Side chains at the interface of a minibinder and an NAD(P)H-binding protein

The starting design was a 63-residue minibinder modelled against an NAD(P)H-binding protein from Limosilactobacillus fermentum. Every structure and binding effect described here was predicted by computation, not measured.

Target: MASRPNGQVADRRGRNRLYRRLAGENLLQVDLNGAVKLMQAANLAGVKRFVMLSSAYSMDQAMWGKVKTLRDITDYNIARYFADKWLVDESGLDYTLVQAGILTEEPGTGKIELNPAQSDSNAIPDVAHTIVAALAEPATVKKVFIIKNGSTPIEEALKTC

Starting design: MDELEKEVEKLEEKKGVDVRVSEVDIDGETGYNMVIFDSKGNMKFYSFPLTEKQLEKLIREML

A model of the two together, with the target as the first chain:
Amino acid sequence: MASRPNGQVADRRGRNRLYRRLAGENLLQVDLNGAVKLMQAANLAGVKRFVMLSSAYSMDQAMWGKVKTLRDITDYNIARYFADKWLVDESGLDYTLVQAGILTEEPGTGKIELNPAQSDSNAIPDVAHTIVAALAEPATVKKVFIIKNGSTPIEEALKTC
Amino acid sequence: MDELEKEVEKLEEKKGVDVRVSEVDIDGETGYNMVIFDSKGNMKFYSFPLTEKQLEKLIREML
């Protein structure tokens, strides 16, 4: 796919066209294998810093029977598990894996809790804030953490992961 | 869909990135994953699939 100029009108190449999955393709083919290939390409290109937004307990299968959103073993859960494991164990990237709970529409507070005893909810503005802050915070390199709505300023919390 | 594309365009313009969104079927429901590439074409961010409204809001808040 050729690169595209910014700010161009409809039908421009490089604009963010949505791609529909072909009938018969599944999450294992698209979100697991595709994600792994992208991680491998990033590593070969020498780009190491990478942030992934995933879900609480995505790599902790013992919790899947105990968490409503993960209780059913689905192609989604399986694809996410192995993609996240590949990122952590195989990718060679300077990754940060942010594991969010249930995303909500409420206003952000600028505050989170890291690695809570149980996951809960995250206001989307605070998730966005966490992602951007993590990119700039060396303490998050090669870290995996769950986030929850909480009482610690995001930048301060990220220094302790 | 029209609103999601508008928000993606704003993010690309403001941050100088290339953003790709893919539609994914999740157990009969439609979700959207997002990949962000920097100006050199290197992947910097990947998300698990979100609803259209969740992704729109996430993008707006990353601006």
């Amino acid at each position: 796919m050729a690169s595209r100029p910014n700010g161009q009108v409809a039908d421009r190449r490089g604009r963010n066209r949505l791609y529909r999955r072909l009938a018969g393709e599944n999450l294992l083919q698209v979100d697991l294998n595709g994600a792994v290939k992208l991680m491998q390409a990033a590593n070969l290109a020498g780009v190491k810093r990478f942030v992934m937004l995933s879900s609480a307990y995505s790599m902790d299968q013992a919790m899947w029977g105990k968490v409503k959103t993960l209780r059913d073993i689905t192609d989604y859960n399986i694809a996410r598990y192995f993609a996240d494991k590949w990122l952590v164990d195989e990718s060679g990237l300077d990754y940060t894996l942010v594991q969010a709970g249930i995303l909500t529409e409420e206003p952000g507070t600028g505050k989170i809790e890291l690695n809570p005893a149980q996951s809960d909810s995250n206001a989307i503005p605070d998730v966005a804030h966490t992602i951007v802050a993590a990119l700039a915070e060396p303490a998050t390199v090669k870290k995996v953490f769950i986030i929850k709505n909480g009482s610690t300023p995001i930048e301060e919390a990220l220094k302790t992961c | 869909m029209d609103e999601l594309e508008k928000e993606v365009e704003k993010l690309e313009e403001k941050k100088g990135v290339d953003v790709r969104v893919s539609e994914v079927d999740i157990d009969g429901e439609t979700g959207y994953n997002m990949v962000i590439f920097d100006s050199k074409g290197n992947m910097k961010f990947y998300s698990f699939p979100l609803t259209e409204k969740q992704l729109e809001k996430l993008i707006r808040e990353m601006l």

The binder's third strand paired with a target strand, binder K44, Y46 and F48 making backbone hydrogen bonds to target V51 and L53. Its second helix lay against the target helix bearing I124, P125, V127 and A128, while its first strand reached target L18, R20, L27 and Y76. Each variant was made from the best design so far, and all substitutions were in the binder.

Predicted affinity after I26V stood above that of the starting design. In the first strand, isoleucine had packed against target Y76; valine kept that contact and added target L27. The smaller branched side chain may have let the strand settle closer. The substitution was carried forward.

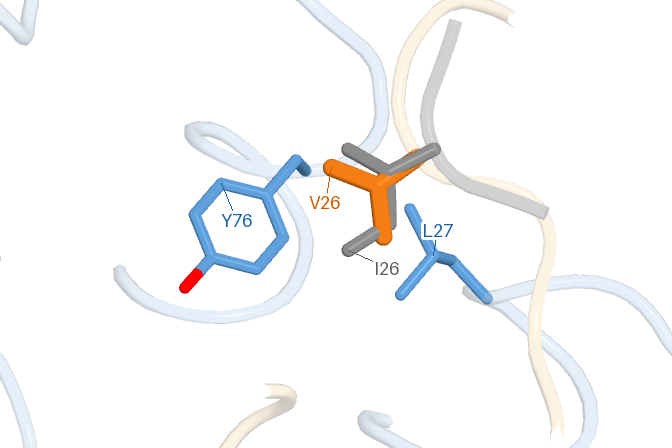
I26V beside target L27 and Y76, with the old side chain gray, the new one orange and target residues blue. Only one of the repeated predictions is pictured each time, with dashes for its possible hydrogen bonds; some don't hold up in repeat predictions, and the text doesn't count them.

The L58V variant's affinity was estimated to be far lower than that of the best design so far. Leucine in the second helix had rested on target I124, V127 and A128, and with valine no reliable bound arrangement emerged. Valine is shorter and less comfortable in helices, so it probably fitted this nonpolar patch poorly.

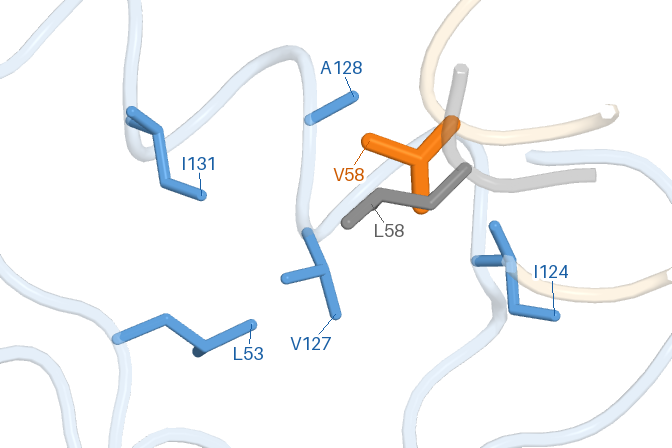
L58V with target L53, I124, V127, A128 and I131.

Binding with D18W/L50Y was predicted to be much worse. Binder D18, in the first strand, had formed a salt bridge with target R17, and loop residue L50 had packed against target L103. The variant could not be placed with confidence. Lost charge pairing or added aromatic bulk could have been responsible, but the substitutions were not tested separately.

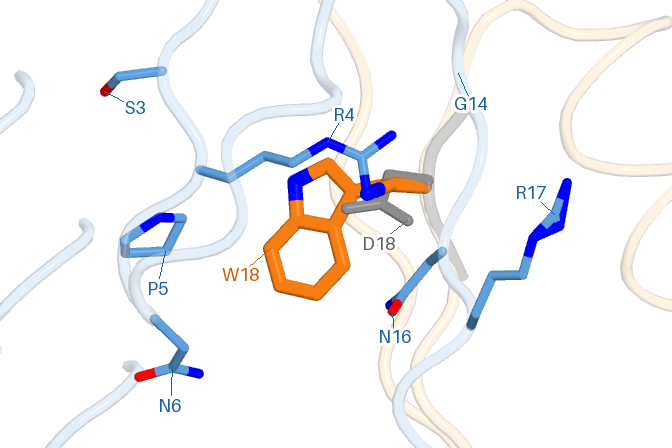
D18W near target residues including R4, P5, N16 and R17.

Set against the best design so far, F45Y proved far inferior in modelled binding. The phenylalanine projected from the pairing strand onto target V51, L53 and I131, whereas the tyrosine variant had no dependable pose. Tyrosine adds only a hydroxyl, but these nonpolar neighbours presumably offered it neither room nor a hydrogen-bonding partner.

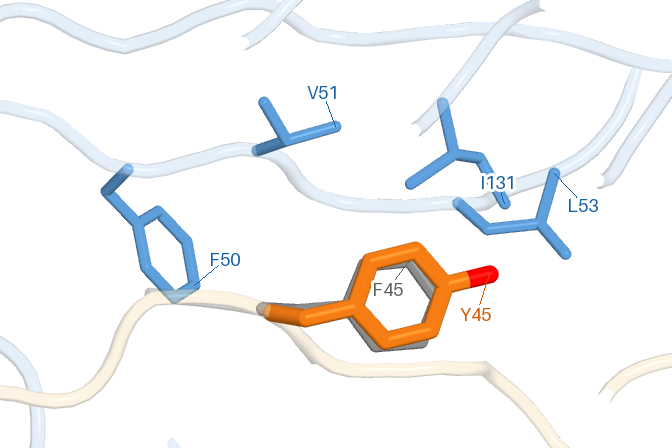
F45Y laid onto the earlier design's pose, with target F50, V51, L53 and I131.

Computed affinity after K15R rose above that of the best design so far. Lysine in the first helix had made no lasting contact with the target, and arginine, also positive, only grazed target V132. So faint a contact hardly explained the gain. R15 was kept.

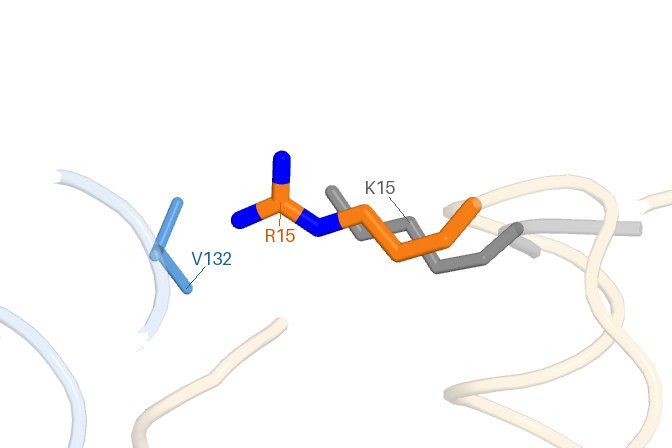
K15R near target V132.

The L58Y variant's affinity was estimated to be far lower. Leucine now touched target I131 as well as I124, V127 and A128, but tyrosine left the binder's placement uncertain. A large ring with a polar tip apparently suited this patch no better than the short valine had.

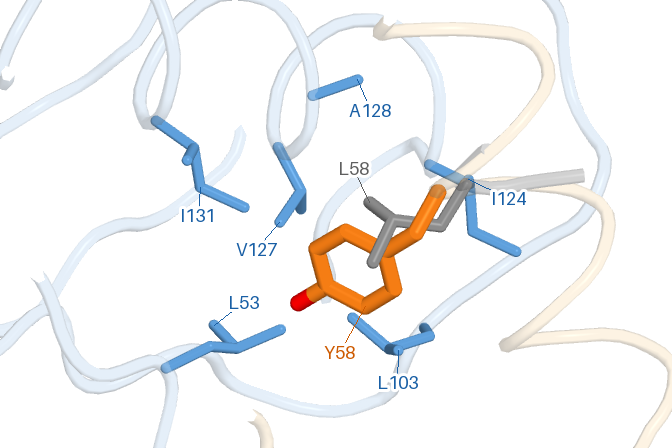
L58Y laid onto the earlier design's pose, with target residues including I124, V127, A128 and I131.

P49N was expected to bind much worse than the best design so far. The proline, in the loop after the pairing strand, had by then been lying against target D31; with asparagine, no convincing complex formed. Proline restricts the backbone and may have held this loop in shape.

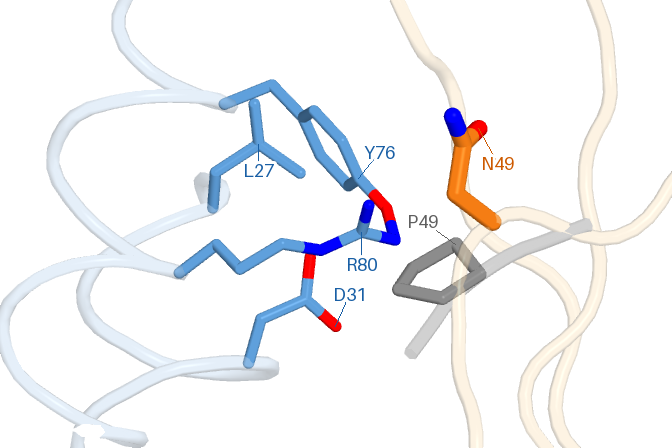
P49N with target L27, D31, Y76 and R80.

The E5K/F48W variant likewise came out far inferior in predicted binding. Binder E5, in the first helix, had made a salt bridge with target R12, while F48 hydrogen-bonded through its backbone to target L53 and packed against R80. The variant's position was unresolved. Lysine might have repelled the arginine, or tryptophan crowded the end of the strand; the pair could not distinguish these possibilities.

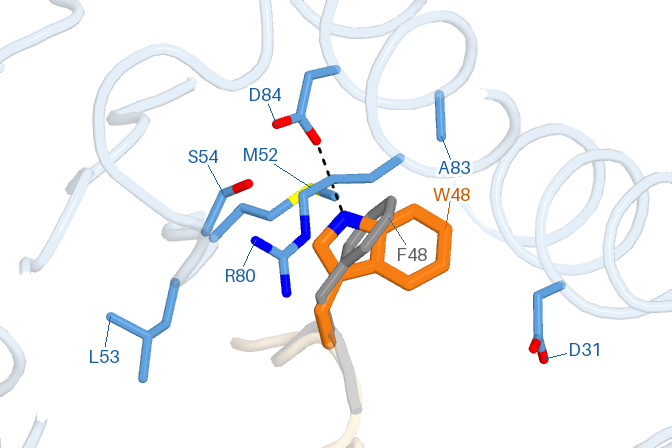
F48W among target residues including D31, L53, S54 and R80.

Modelled affinity after M43P exceeded that of the best design so far. Just ahead of the pairing strand, methionine had touched target L38, M39 and F50, whereas proline touched L38 and A42. Binder F37 also gained contact with target L38, although binder L58 lost target I131. Proline may have stiffened the entry to the strand while still offering nonpolar surface. It was retained.

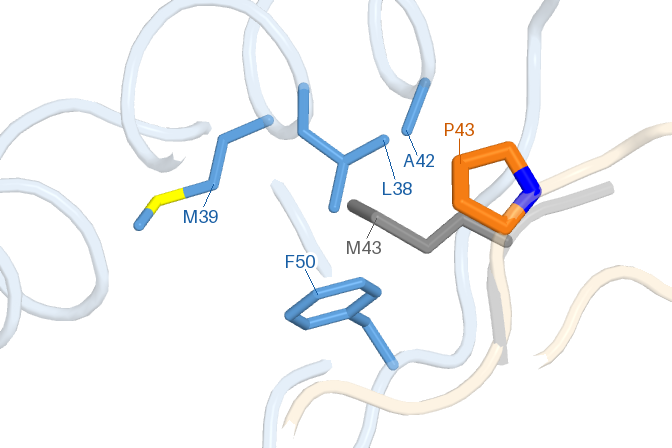
M43P with target L38, M39, A42 and F50.

The affinity of Q54E was estimated to be far lower. Glutamine in the second helix had packed against target L103 and I124, and glutamate gave no trustworthy pose. The two are nearly the same shape, so the likely cost was a negative charge beside nonpolar residues and near target E105.

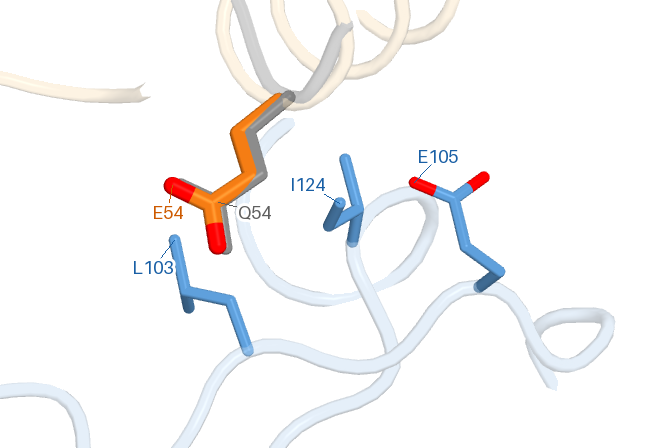
Q54E laid onto the earlier design's pose, with target L103, E105 and I124.

K53E was also predicted to bind much worse. This lysine in the second helix had only brushed target E105, and glutamate made no persistent contact. The contacts alone did not account for so large a loss, though turning attraction to E105 into repulsion may have contributed.

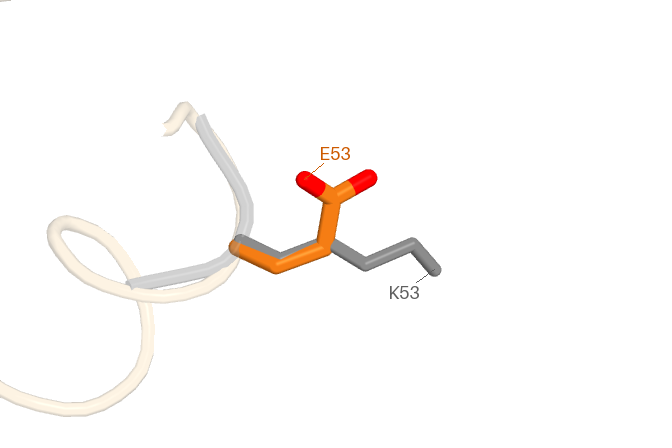
K53E, with no target residue close enough to be drawn.

Compared with the best design so far, K44I was superior in computed binding. Lysine in the pairing strand had packed against target R49 and hydrogen-bonded to its backbone. Isoleucine gave up both contacts but preserved the backbone bond to target V51. Elsewhere, binder E12, F48 and L58 gained contact with target R17, D31 and I131, respectively. Isoleucine's preference for strands, or the removal of a positive charge beside R49, may have helped. I44 was carried forward.

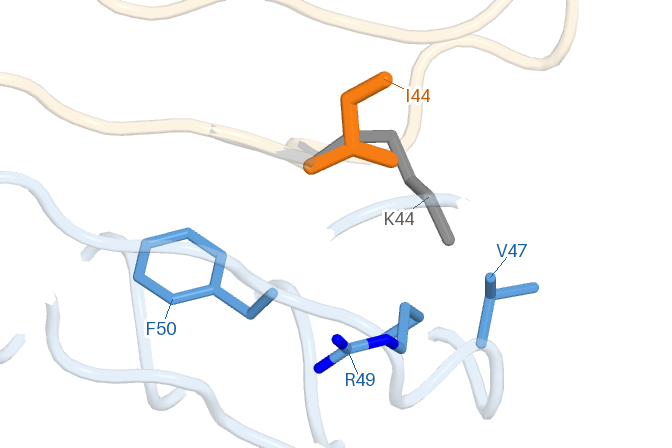
K44I with target V47, R49 and F50.

Predicted affinity after E9D stood about level with that of the best design so far. In the first helix, aspartate preserved glutamate's salt bridge to target R17, though both this position and binder E12 stopped packing against it. Side-chain length seemed to matter little here, and E9 stayed.

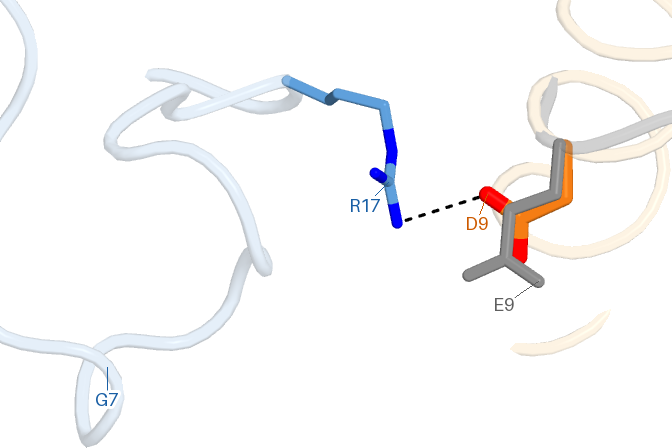
E9D with target G7 and R17.

The E23Q variant's affinity was estimated to be close to that of the best design so far. Glutamate in the first strand had made a backbone hydrogen bond with target Y19 and packed against R20 and R21. Glutamine only skimmed all three, and binder E12 again lost its packing on target R17. These contacts apparently contributed little, and the variant was not adopted.

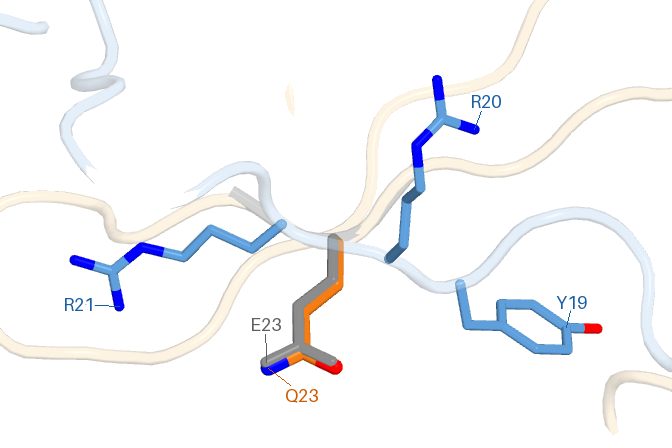
E23Q with target Y19, R20 and R21.

E5D was expected to bind about equally well. Glutamate now lay only lightly against target L18, and aspartate just reached R17 and L18, with the E12 packing lost once more. A conservative change at so marginal a contact plausibly had little to disturb. E5 remained.

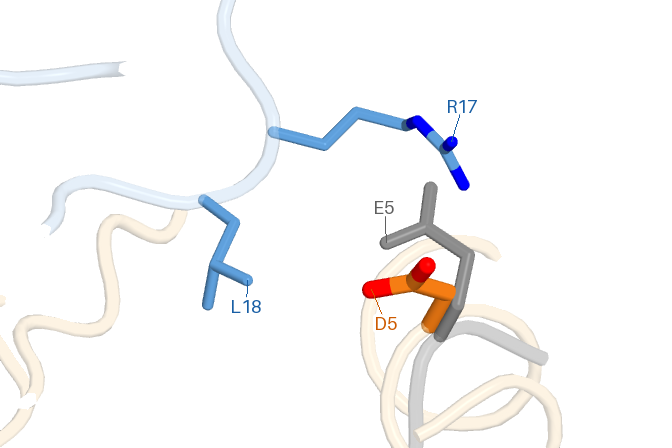
E5D near target R17 and L18.

Set against the best design so far, L58F was inferior in modelled binding. Phenylalanine kept leucine's contacts with target I124, V127, A128 and I131 and added L53. Binder K57 traded packing on target E105 for a salt bridge and a hydrogen bond, and binder E61 reached target A128. However, binder L50 lost target L103 and binder M62 lost A128. The ring seemed to fit only by shifting its neighbours, so new contacts did not guarantee improvement. Leucine was kept, having outperformed smaller and larger replacements.

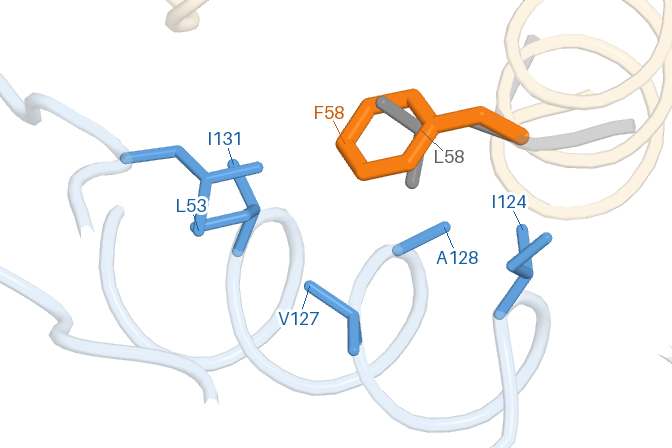
L58F with target L53, I124, V127, A128 and I131.

Predicted affinity after N33L/Y46K stood above that of the best design so far. Both original residues had hydrogen-bonded to target D31. In the second strand, L33 instead packed against target V30 and D31. In the pairing strand, K46 formed a salt bridge with D31 and kept tyrosine's backbone bonds and its packing on target A35, F50 and M52, though it lost L38 and lay near the like-charged R80. Nearby contacts shifted too, with binder F48 leaving target D31 and A79 for L53 and S54. Nonpolar packing, charge pairing or both could have helped, and the substitutions were carried forward together.

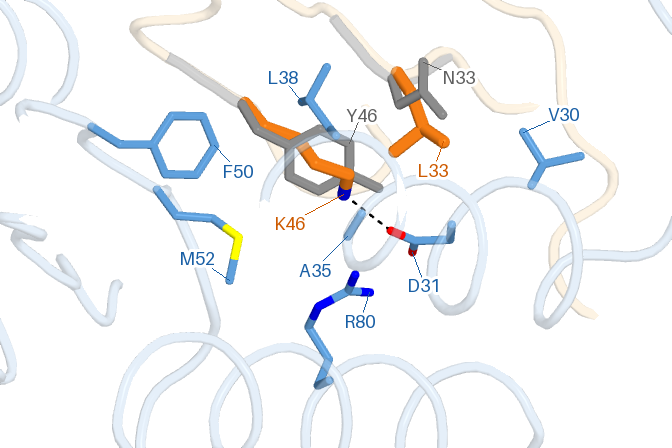
N33L/Y46K with target residues including V30, D31, A35, F50, M52 and R80.

The L33I variant's affinity was estimated to be about the same. Isoleucine kept leucine's contact with target D31 but lost V30, suggesting that this particular contact was dispensable. L33 stayed.

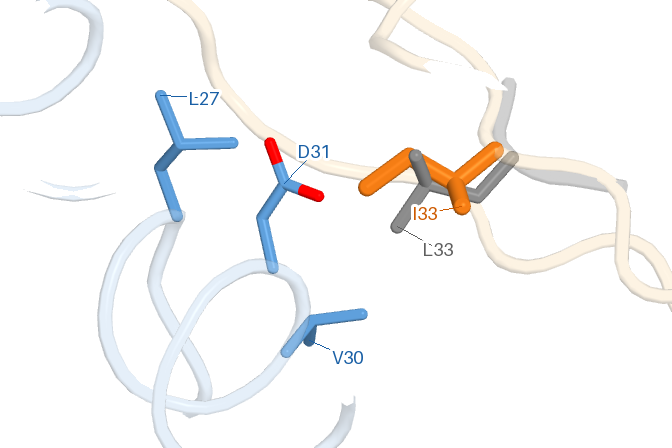
L33I with target L27, V30 and D31.

The best design overall carried K15R/I26V/N33L/M43P/K44I/Y46K. It had a confidently modelled interface and was predicted to bind far better than the starting design.

Final design: MDELEKEVEKLEEKRGVDVRVSEVDVDGETGYLMVIFDSKGNPIFKSFPLTEKQLEKLIREML

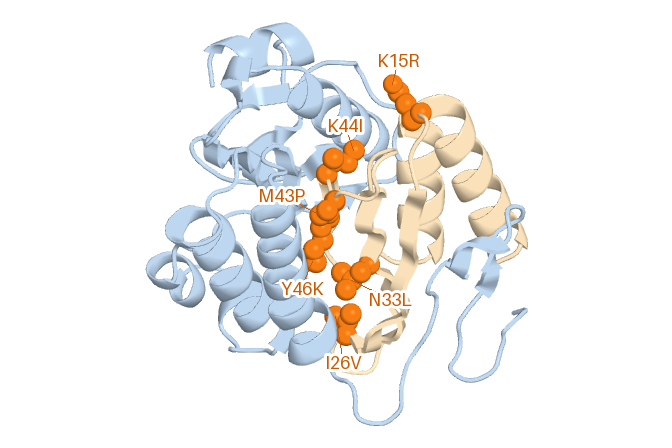
The final complex, with the target pale blue, the binder pale orange and side chains that differ from the start as orange spheres.

For this target, the predictions favored a binder strand paired with target V51 and L53 through positions 44, 46 and 48, with isoleucine at 44 and prolines at 43 and 49 on either side. They favored closely fitted nonpolar side chains: F45 against target V51, L53 and I131, L58 against I124, V127 and A128, and V26 against L27. Near target D31, they favored lysine at 46 together with leucine or isoleucine at 33. Arginine was preferred at 15 for unclear reasons, while conservative changes at 5, 9 and 23 mattered little.

The predictions argued against a hydroxyl on the ring at 45, a smaller or aromatic residue at 58, asparagine at 49, and glutamate at 53 or 54 near target E105. They also disfavored D18W/L50Y and E5K/F48W, although only as pairs.